# Mutating a helical minibinder against a DUF4440 domain

A lone tryptophan sits on a strand at the edge of this site, close to a helix and a pair of loops. The target is a DUF4440 domain-containing protein from Bacteroidota, and the binder is a 69-residue minibinder that faces it with two helices.

Target sequence: MKKLIVSHFHLIVIAFFFSQSFAQNPKVSRDSIRTVIMTRERQFNIDLNKFGASYAFEKYADENAVINRGKDSLIYGKKAIEHYYSKPVYKKAYAEWKPDFIEVSDDGTFAYTYGKYSWEFIKENGEKVIYSGIFHTVWKRNDKGEWFYVWD

Starting binder: MSELTEEDLEEIREYRRQIRNLRRDIRVLERQLRKSKSPEEREALEAMIAAFRAAIEDIRELIREIKEQ

Modelled complex:
């Protein structure tokens, strides 16, 4: 007599009905999040030109933000970023930028932007010097719904 | 008083459109929040609603600045 093959499929049919209903994640409004990010970028630019680069770069930075400046130099954290922009060259510096592109993560908690910027510096002798380039900024939303850049 | 250019008026019209869209999306999110029983989902919805409300206030300030130039 062949013994019963013990396939102990004690199938605990667990009704995960709440799991099935939870598969409907909240819908993320991409256009509205793009509007939020564009607005943050615009305010950042306005604040920089009104109150200075060190103020604006600190205000919009996440606590652990990182910026890449110059010869492969990473600057870590909100306070170090503020200090970097406290250099004398930035005291009479103005900038203009606007994202050409904004993309938002599927869950609506990250976004990145890129576009063209121009910086205007005024030397001691009054000479105006203009530099231009490409910016690329990553933004993150915190649990309070506040957006700060985490990379620039 | 300051006079608004055609560019200023078009910018204000666009900002008002953005506010309308944000308010519409807030209503959608609020309906989802009322149905939600998951603490994690509720927290995410509340954070997004807060972000949209803050953006509306910021855009209102941008409009005010254009009008007060």
């Amino acid at each position: 007599m062949k013994k019963l093959i013990v396939s102990h499929f004690h199938l605990i049919v667990i009704a995960f009905f709440f799991s099935q209903s939870f598969a409907q994640n909240p819908k993320v409004s991409r256009d509205s999040i793009r509007t939020v990010i564009m607005t943050r970028e615009r305010q950042f630019n306005i604040d920089l030109n009104k109150f200075g680069a060190s103020y604006a770069f600190e205000k919009y930075a996440d606590e652990n933000a990182v910026i890449n400046r110059g010869k492969d130099s990473l600057i870590y954290g909100k306070k170090a970023i503020e200090h970097y922009y406290s250099k004398p060259v930035y005291k009479k510096a103005y900038a203009e930028w606007k994202p050409d592109f904004i993309e938002v993560s599927d869950d609506g908690t990250f976004a990145y932007t890129y576009g063209k910027y121009s910086w205007e510096f005024i030397k001691e002798n009054g000479e105006k010097v203009i530099y231009s380039g490409i910016f690329h900024t990553v933004w993150k939303r915190n649990d309070k719904g506040e957006w700060f850049y985490v990379w620039d | 008083m300051s006079e608004l250019t055609e560019e200023d008026l078009e910018e204000i019209r666009e900002y008002r459109r953005q506010i309308r869209n944000l308010r519409r999306d807030i209503r959608v999110l609020e309906r989802q929040l009322r149905k939600s029983k998951s603490p994690e989902e509720r927290e995410a919805l509340e954070a997004m609603i807060a972000a949209f409300r803050a953006a509306i206030e910021d855009i209102r300030e941008l409009i005010r600045e254009i009008k007060e130039q």

All structures and binding effects here were computed, and only experiments could confirm them. Each round mutated the binder and compared the result with the incumbent, the best design up to that point.

## Round 1: L62I

Leu62, on the binder's second helix, rested against the target's Arg42. Isoleucine was predicted to be harmless but no improvement, so the starting design stayed. It kept the arginine contact and also reached the target's Ile46, suggesting some latitude in side-chain shape here.

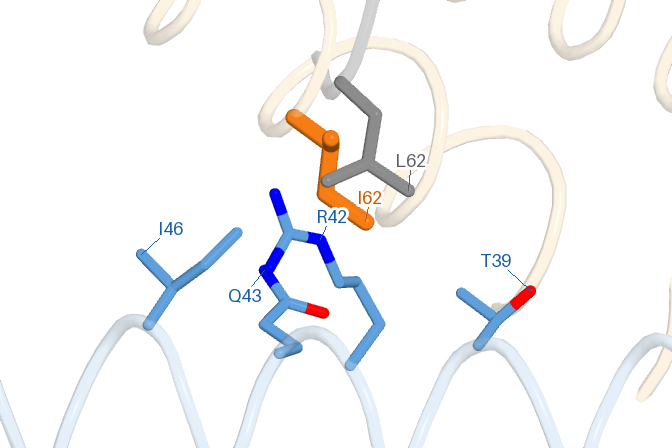
L62I near the target's Arg42 and Ile46, with the old side chain gray, the new one orange and target residues blue. The close-ups each come from a single predicted structure, whose polar contacts are dashed; the text follows the consensus of the predictions, so the two can differ.

## Round 2: D25Q

Asp25, on the binder's first helix, hydrogen-bonded to the target's Ser32. Glutamine was predicted to be very harmful and was dropped. The longer, neutral side chain bonded to the backbone of the target's Ser29 instead, apparently a poor exchange.

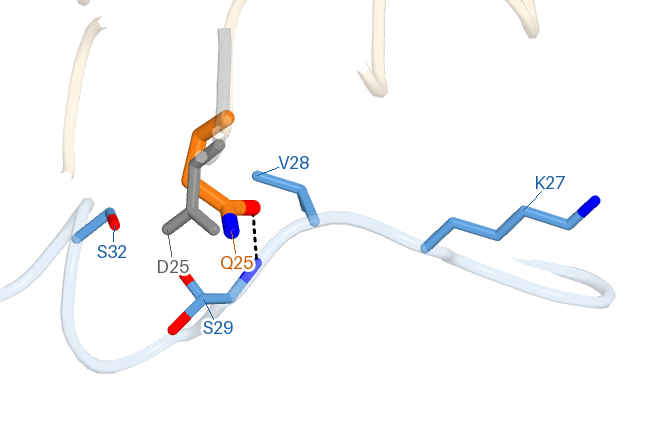
D25Q with the target's Val28, Ser29 and Ser32.

## Round 3: Q32M and A51S

The binder's Gln32 grazed the target's Pro26 and Lys27, while its Ala51 lay against Gly145. The pair was predicted to be severely harmful and was discarded. The variant could not be placed reliably, leaving no contacts to implicate either mutation.

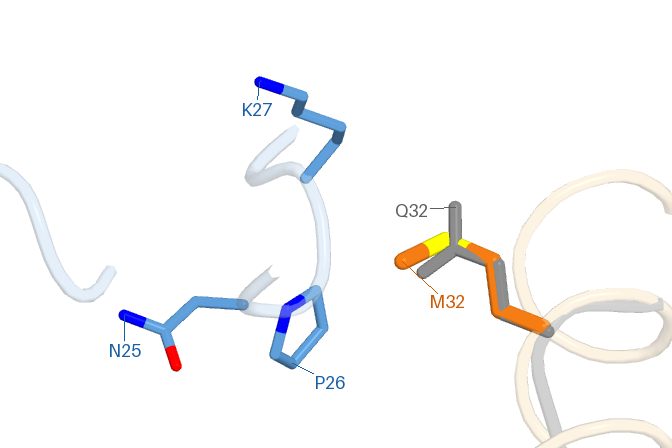
Q32M, laid onto the earlier pose, near the target's Pro26 and Lys27.

## Round 4: L22S

Leu22, on the binder's first helix, covered the target's Ser32. The prediction for serine was strongly harmful, and leucine stayed. The small side chain hardly reached Ser32, and the binder shifted, losing contacts with the target's Thr35 and Gly145. Leucine's nonpolar bulk probably helped seat the helix.

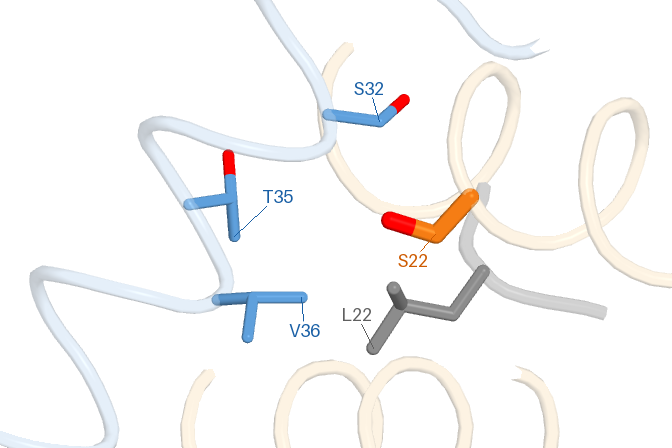
L22S with the target's Ser32, Thr35 and Val36.

## Round 5: N21Y and D58Q

The binder's Asn21 brushed the target's Ser32, and its Asp58 brushed Thr39 and Gln43. Together the mutations were predicted to be very harmful and were rejected. With no trustworthy pose, the added ring and the lost charge could not be judged separately.

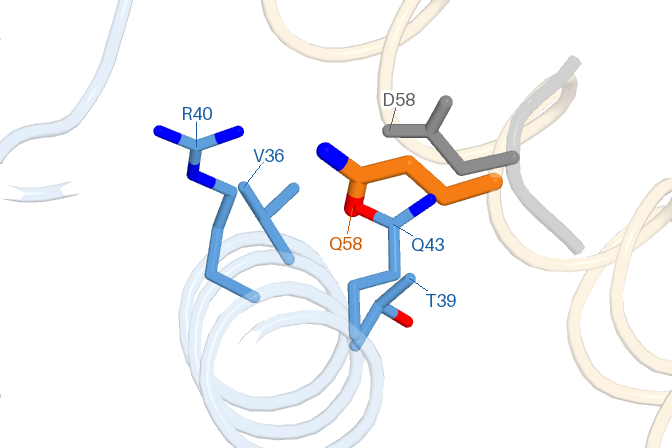
D58Q, laid onto the earlier pose, near the target's Thr39 and Gln43.

## Round 6: A47L

Ala47, on the binder's second helix, skimmed the target between Arg141 and Gly145. Leucine was predicted to be harmful and was not kept. It pressed against the loop residues Asp143, Lys144 and Gly145, while the binder's Ala51 lost touch with Gly145. The extra bulk may have propped the helix away from the loop.

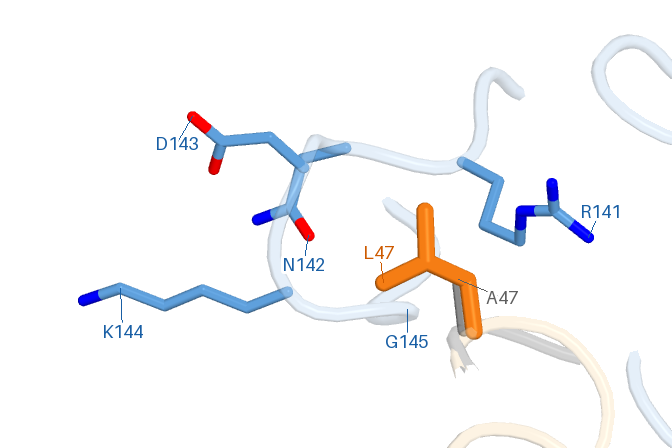
A47L with the target's Arg141 through Gly145.

## Round 7: E43D and M48Q

The binder's Glu43 sat near a like charge, the target's Asp143, and its Met48 leaned on the target's Val28. This pair was predicted to be helpful and became the incumbent. The shorter Asp43 made no stable target contact, and Gln48 lightly touched the target's Ser29, Ile33 and Arg141. Reduced repulsion or a better polar match could explain the gain, but neither mutation was tested alone.

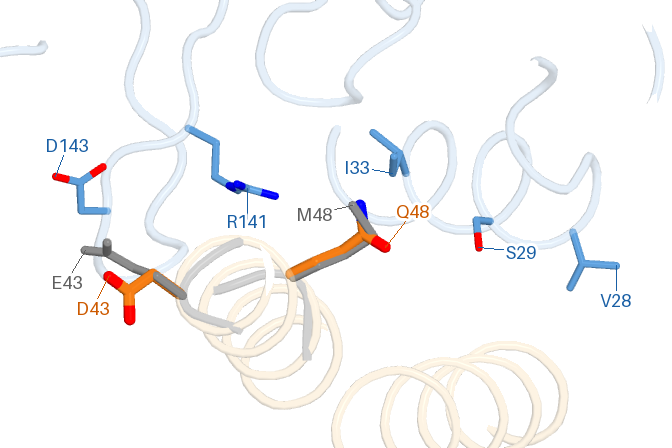
M48Q and E43D with the target's Val28, Arg141 and Asp143.

## Round 8: A51E and I59H

The binder's Ala51 met the target's Gly145, and its Ile59 met Thr39. The combination was predicted to be harmful, leaving the incumbent in place. Glu51 reached the target's Glu146 and Trp147, bonding to the tryptophan's backbone, while His59 lay against Thr35. The binder moved, gaining polar contacts on its first helix but losing those with the target's Ile33, Gln43 and Lys50, which perhaps mattered more.

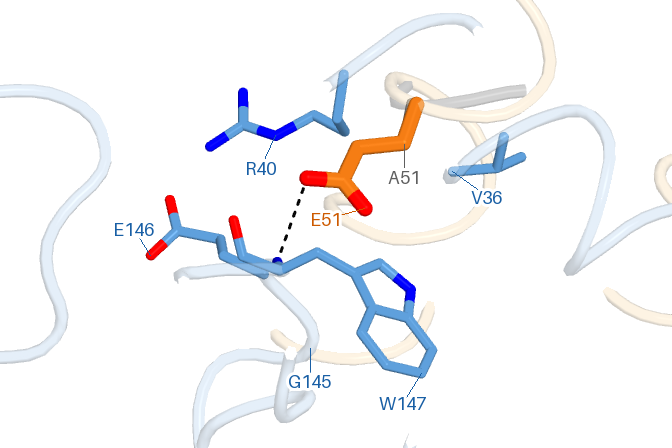
A51E near the target's Gly145, Glu146 and Trp147, with the old binder laid onto the new pose.

## Round 9: Y15Q and L62M

The binder's Tyr15 only grazed the target's Arg42, while Leu62 contacted Arg42 and Gln43. These mutations were predicted to be harmless, without displacing the incumbent. Gln15 had no lasting contact, and Met62 still lay along Arg42. In a shifted pose, gains at the target's Val28 and Ser29 may have balanced losses at Ile33, Thr35 and Gly145.

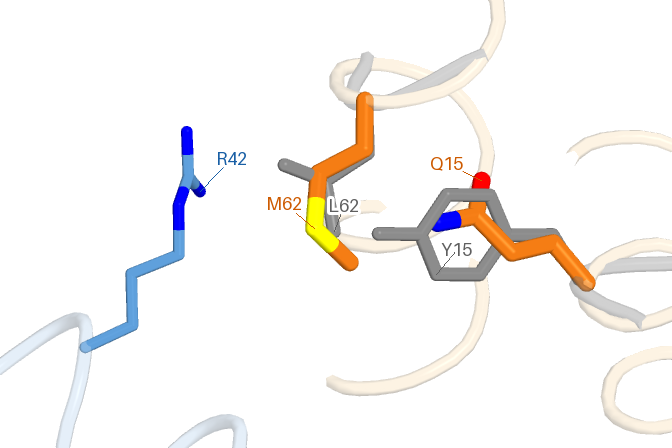
L62M and Y15Q near the target's Arg42, with the old binder laid onto the new pose.

## Round 10: D25N and D58G

The binder's Asp25 touched the target's Val28 and bonded to Ser32, while Asp58 rested on Gln43. Replacing both was predicted to be highly harmful, and both stayed. No dependable pose emerged, and either lost carboxylate, or glycine's flexibility within a helix, could have been responsible.

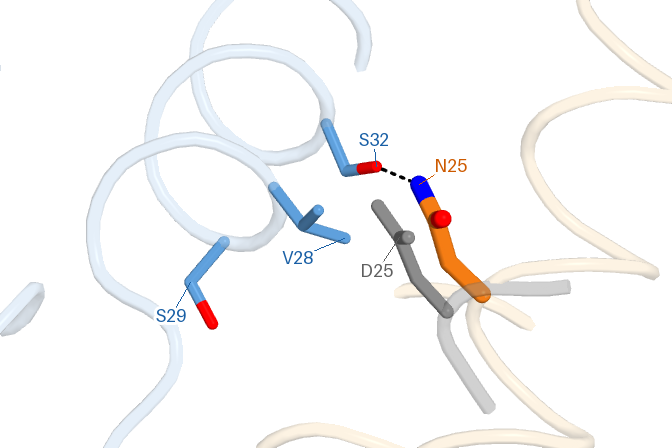
D25N with the target's Val28, Ser29 and Ser32.

## Round 11: D25N

Here only the binder's Asp25, beside the target's Val28 and Ser32, was changed. Asparagine was predicted to be very harmful by itself and was rejected, again without a reliable pose. Since it nearly matches aspartate in size, the position probably needed the charged carboxylate, a stronger hydrogen-bond acceptor. This mutation alone could account for the previous result.

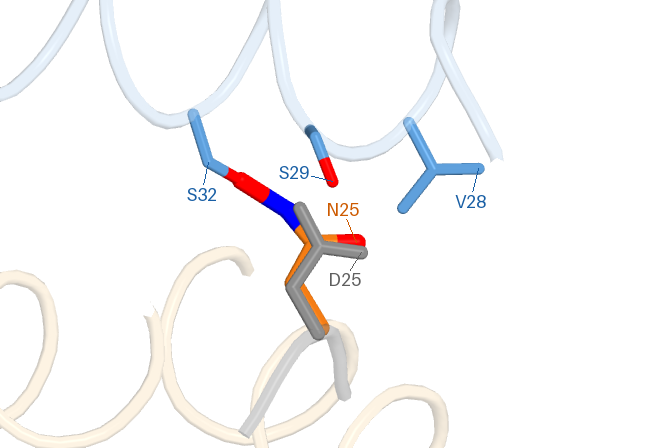
D25N beside the target's Val28, Ser29 and Ser32.

## Round 12: A44S

Ala44, on the binder's second helix, made slight contact with the target's Arg141. Serine was predicted to be helpful and joined the incumbent. It lay against the target's Lys144 and hydrogen-bonded to the Gly145 backbone, plausibly tethering the loop. The pose shifted, so that the binder's Arg17 formed a salt bridge with the target's Asp31 and Asp25 bonded to Ser29. Contacts from the binder's Gln18 to Thr35, Ala51 to Gly145 and Phe52 to Ile33 lapsed.

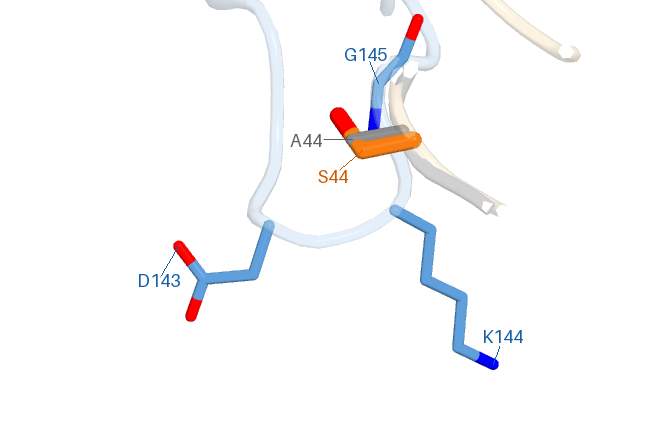
A44S with the target's Asp143, Lys144 and Gly145, the old binder laid onto the new pose.

## Round 13: A55Y

The binder's Ala55 sat against Val36 on the target's helix. Tyrosine was predicted to be severely harmful and was set aside. No convincing pose was found, most likely because the ring could not fit where the helices approach so closely.

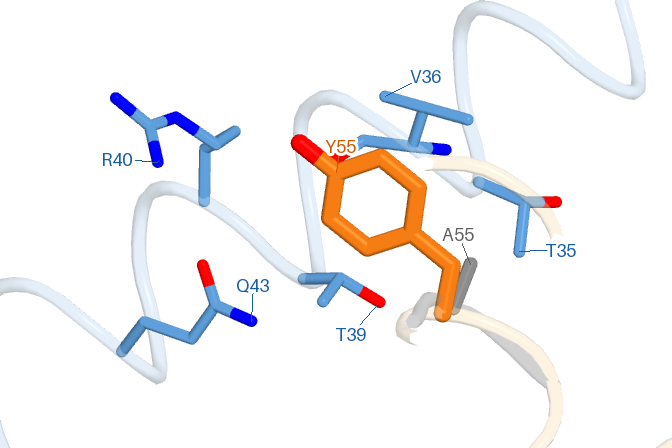
A55Y, laid onto the earlier pose, near the target's Thr35, Val36 and Thr39.

## Round 14: A47G

The binder's Ala47 now rested on the target's Gly145. Removing its methyl group was predicted to be helpful, and the glycine was carried forward. Gly47 only skimmed the target's Lys144 and Gly145, while the binder's Asp58 traded a hydrogen bond to Thr39 for contact with Gln43. Taken with the leucine result, this suggested that the loop preferred clearance here.

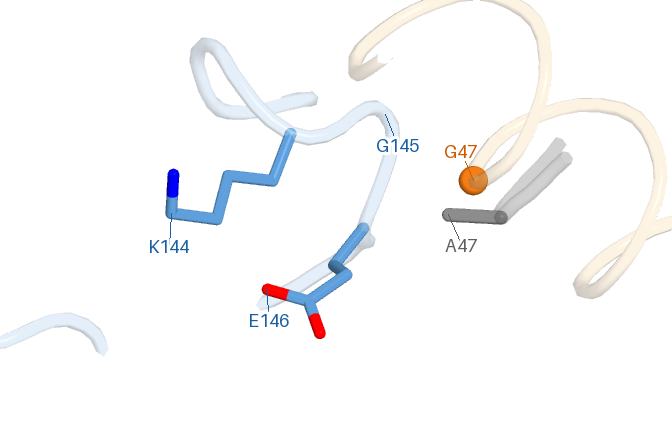
A47G with the target's Lys144, Gly145 and Glu146.

## Round 15: D25I and L62D

By now the binder's Asp25 touched the target's Val28 and bonded to both Ser29 and Ser32, while Leu62 lay along Arg42. The predicted effect was very harmful, so neither mutation was kept. The pose was unreliable. Isoleucine cannot make those side-chain hydrogen bonds, which fits the earlier results at position 25, but L62D may also have contributed.

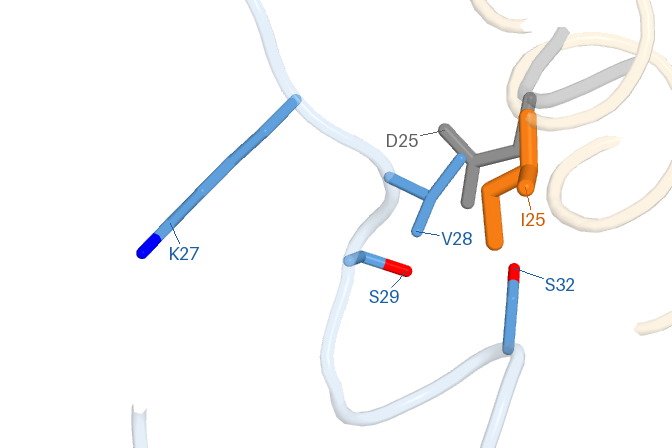
D25I, laid onto the earlier pose, near the target's Val28, Ser29 and Ser32.

## Round 16: Q18L and I59H

The binder's Gln18 contacted the target's Thr35, and Ile59 brushed Thr35 and Thr39. The pair was predicted to be harmless, and the incumbent stood. Both new side chains lay against Thr35, while the binder's Asp58 switched its hydrogen bond from the target's Gln43 to Thr39. The tolerated histidine hinted that A51E caused the trouble in round 8, though the backgrounds differed.

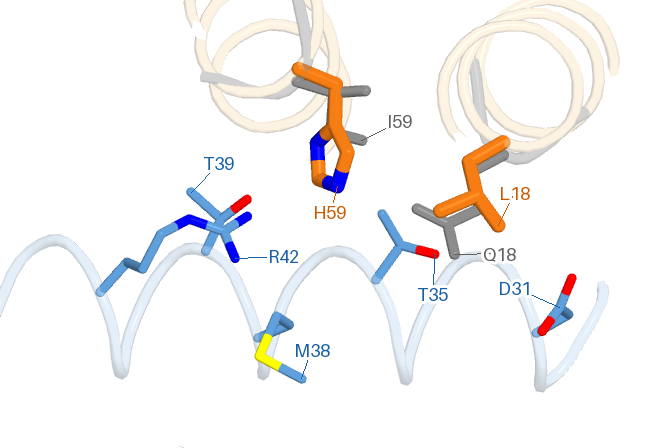
I59H and Q18L with the target's Asp31, Thr35 and Thr39.

## Round 17: Q48R and E65K

The binder's Gln48 bonded to the target's Arg141 and touched Gly145, while Glu65 formed a salt bridge with Arg42. The mutations were predicted to make little difference and were not adopted. Arg48 kept touching both residues but brought a like charge near Arg141, and Lys65 lost the bridge. The contacts did not explain why this cost so little.

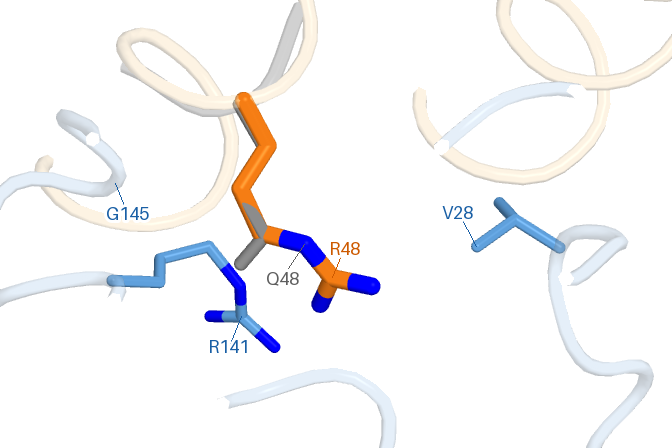
Q48R with the target's Val28, Arg141 and Gly145.

## What this target wants

The best design came from round 14 and carried E43D, A44S, A47G and M48Q. It was predicted to bind far better than the start, with a confidently modelled interface.

Final binder: MSELTEEDLEEIREYRRQIRNLRRDIRVLERQLRKSKSPEERDSLEGQIAAFRAAIEDIRELIREIKEQ

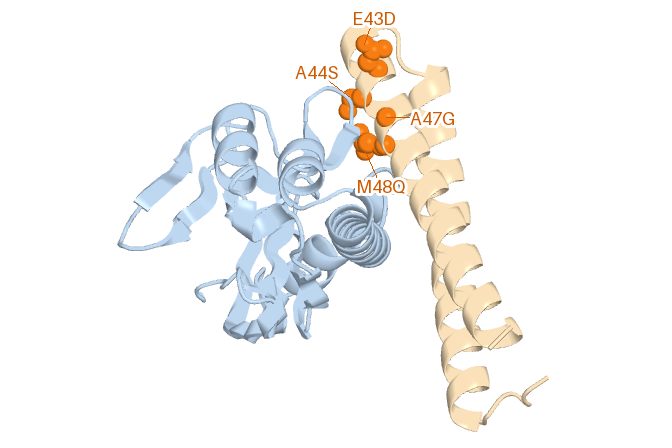
The final complex, with the target pale blue, the binder pale orange and side chains that differ from the start as orange spheres.

On the binder's first helix, the predictions favor aspartate at 25, bonding to the target's Ser29 and Ser32, and a bulky nonpolar residue such as leucine at 22. The binder's Arg17 and Asn21 added polar contacts with the target's Asp31.

On the second helix, they favor a small residue at 55, facing the target's Val36. Beside it, the binder's Phe52 covered Val28, Ser32 and Val36, though it was never mutated. Asp58 engaged the target's Arg42 and Gln43 but was never changed alone. Position 62 accepted leucine, isoleucine or methionine against Arg42.

Near the target's Gly145 loop, the predictions favor serine at binder position 44 and glycine at 47, along with the Asp43 and Gln48 pair. They argue against bulk at 47 or 55, shrinking Leu22 to serine, and above all giving up the carboxylate at 25.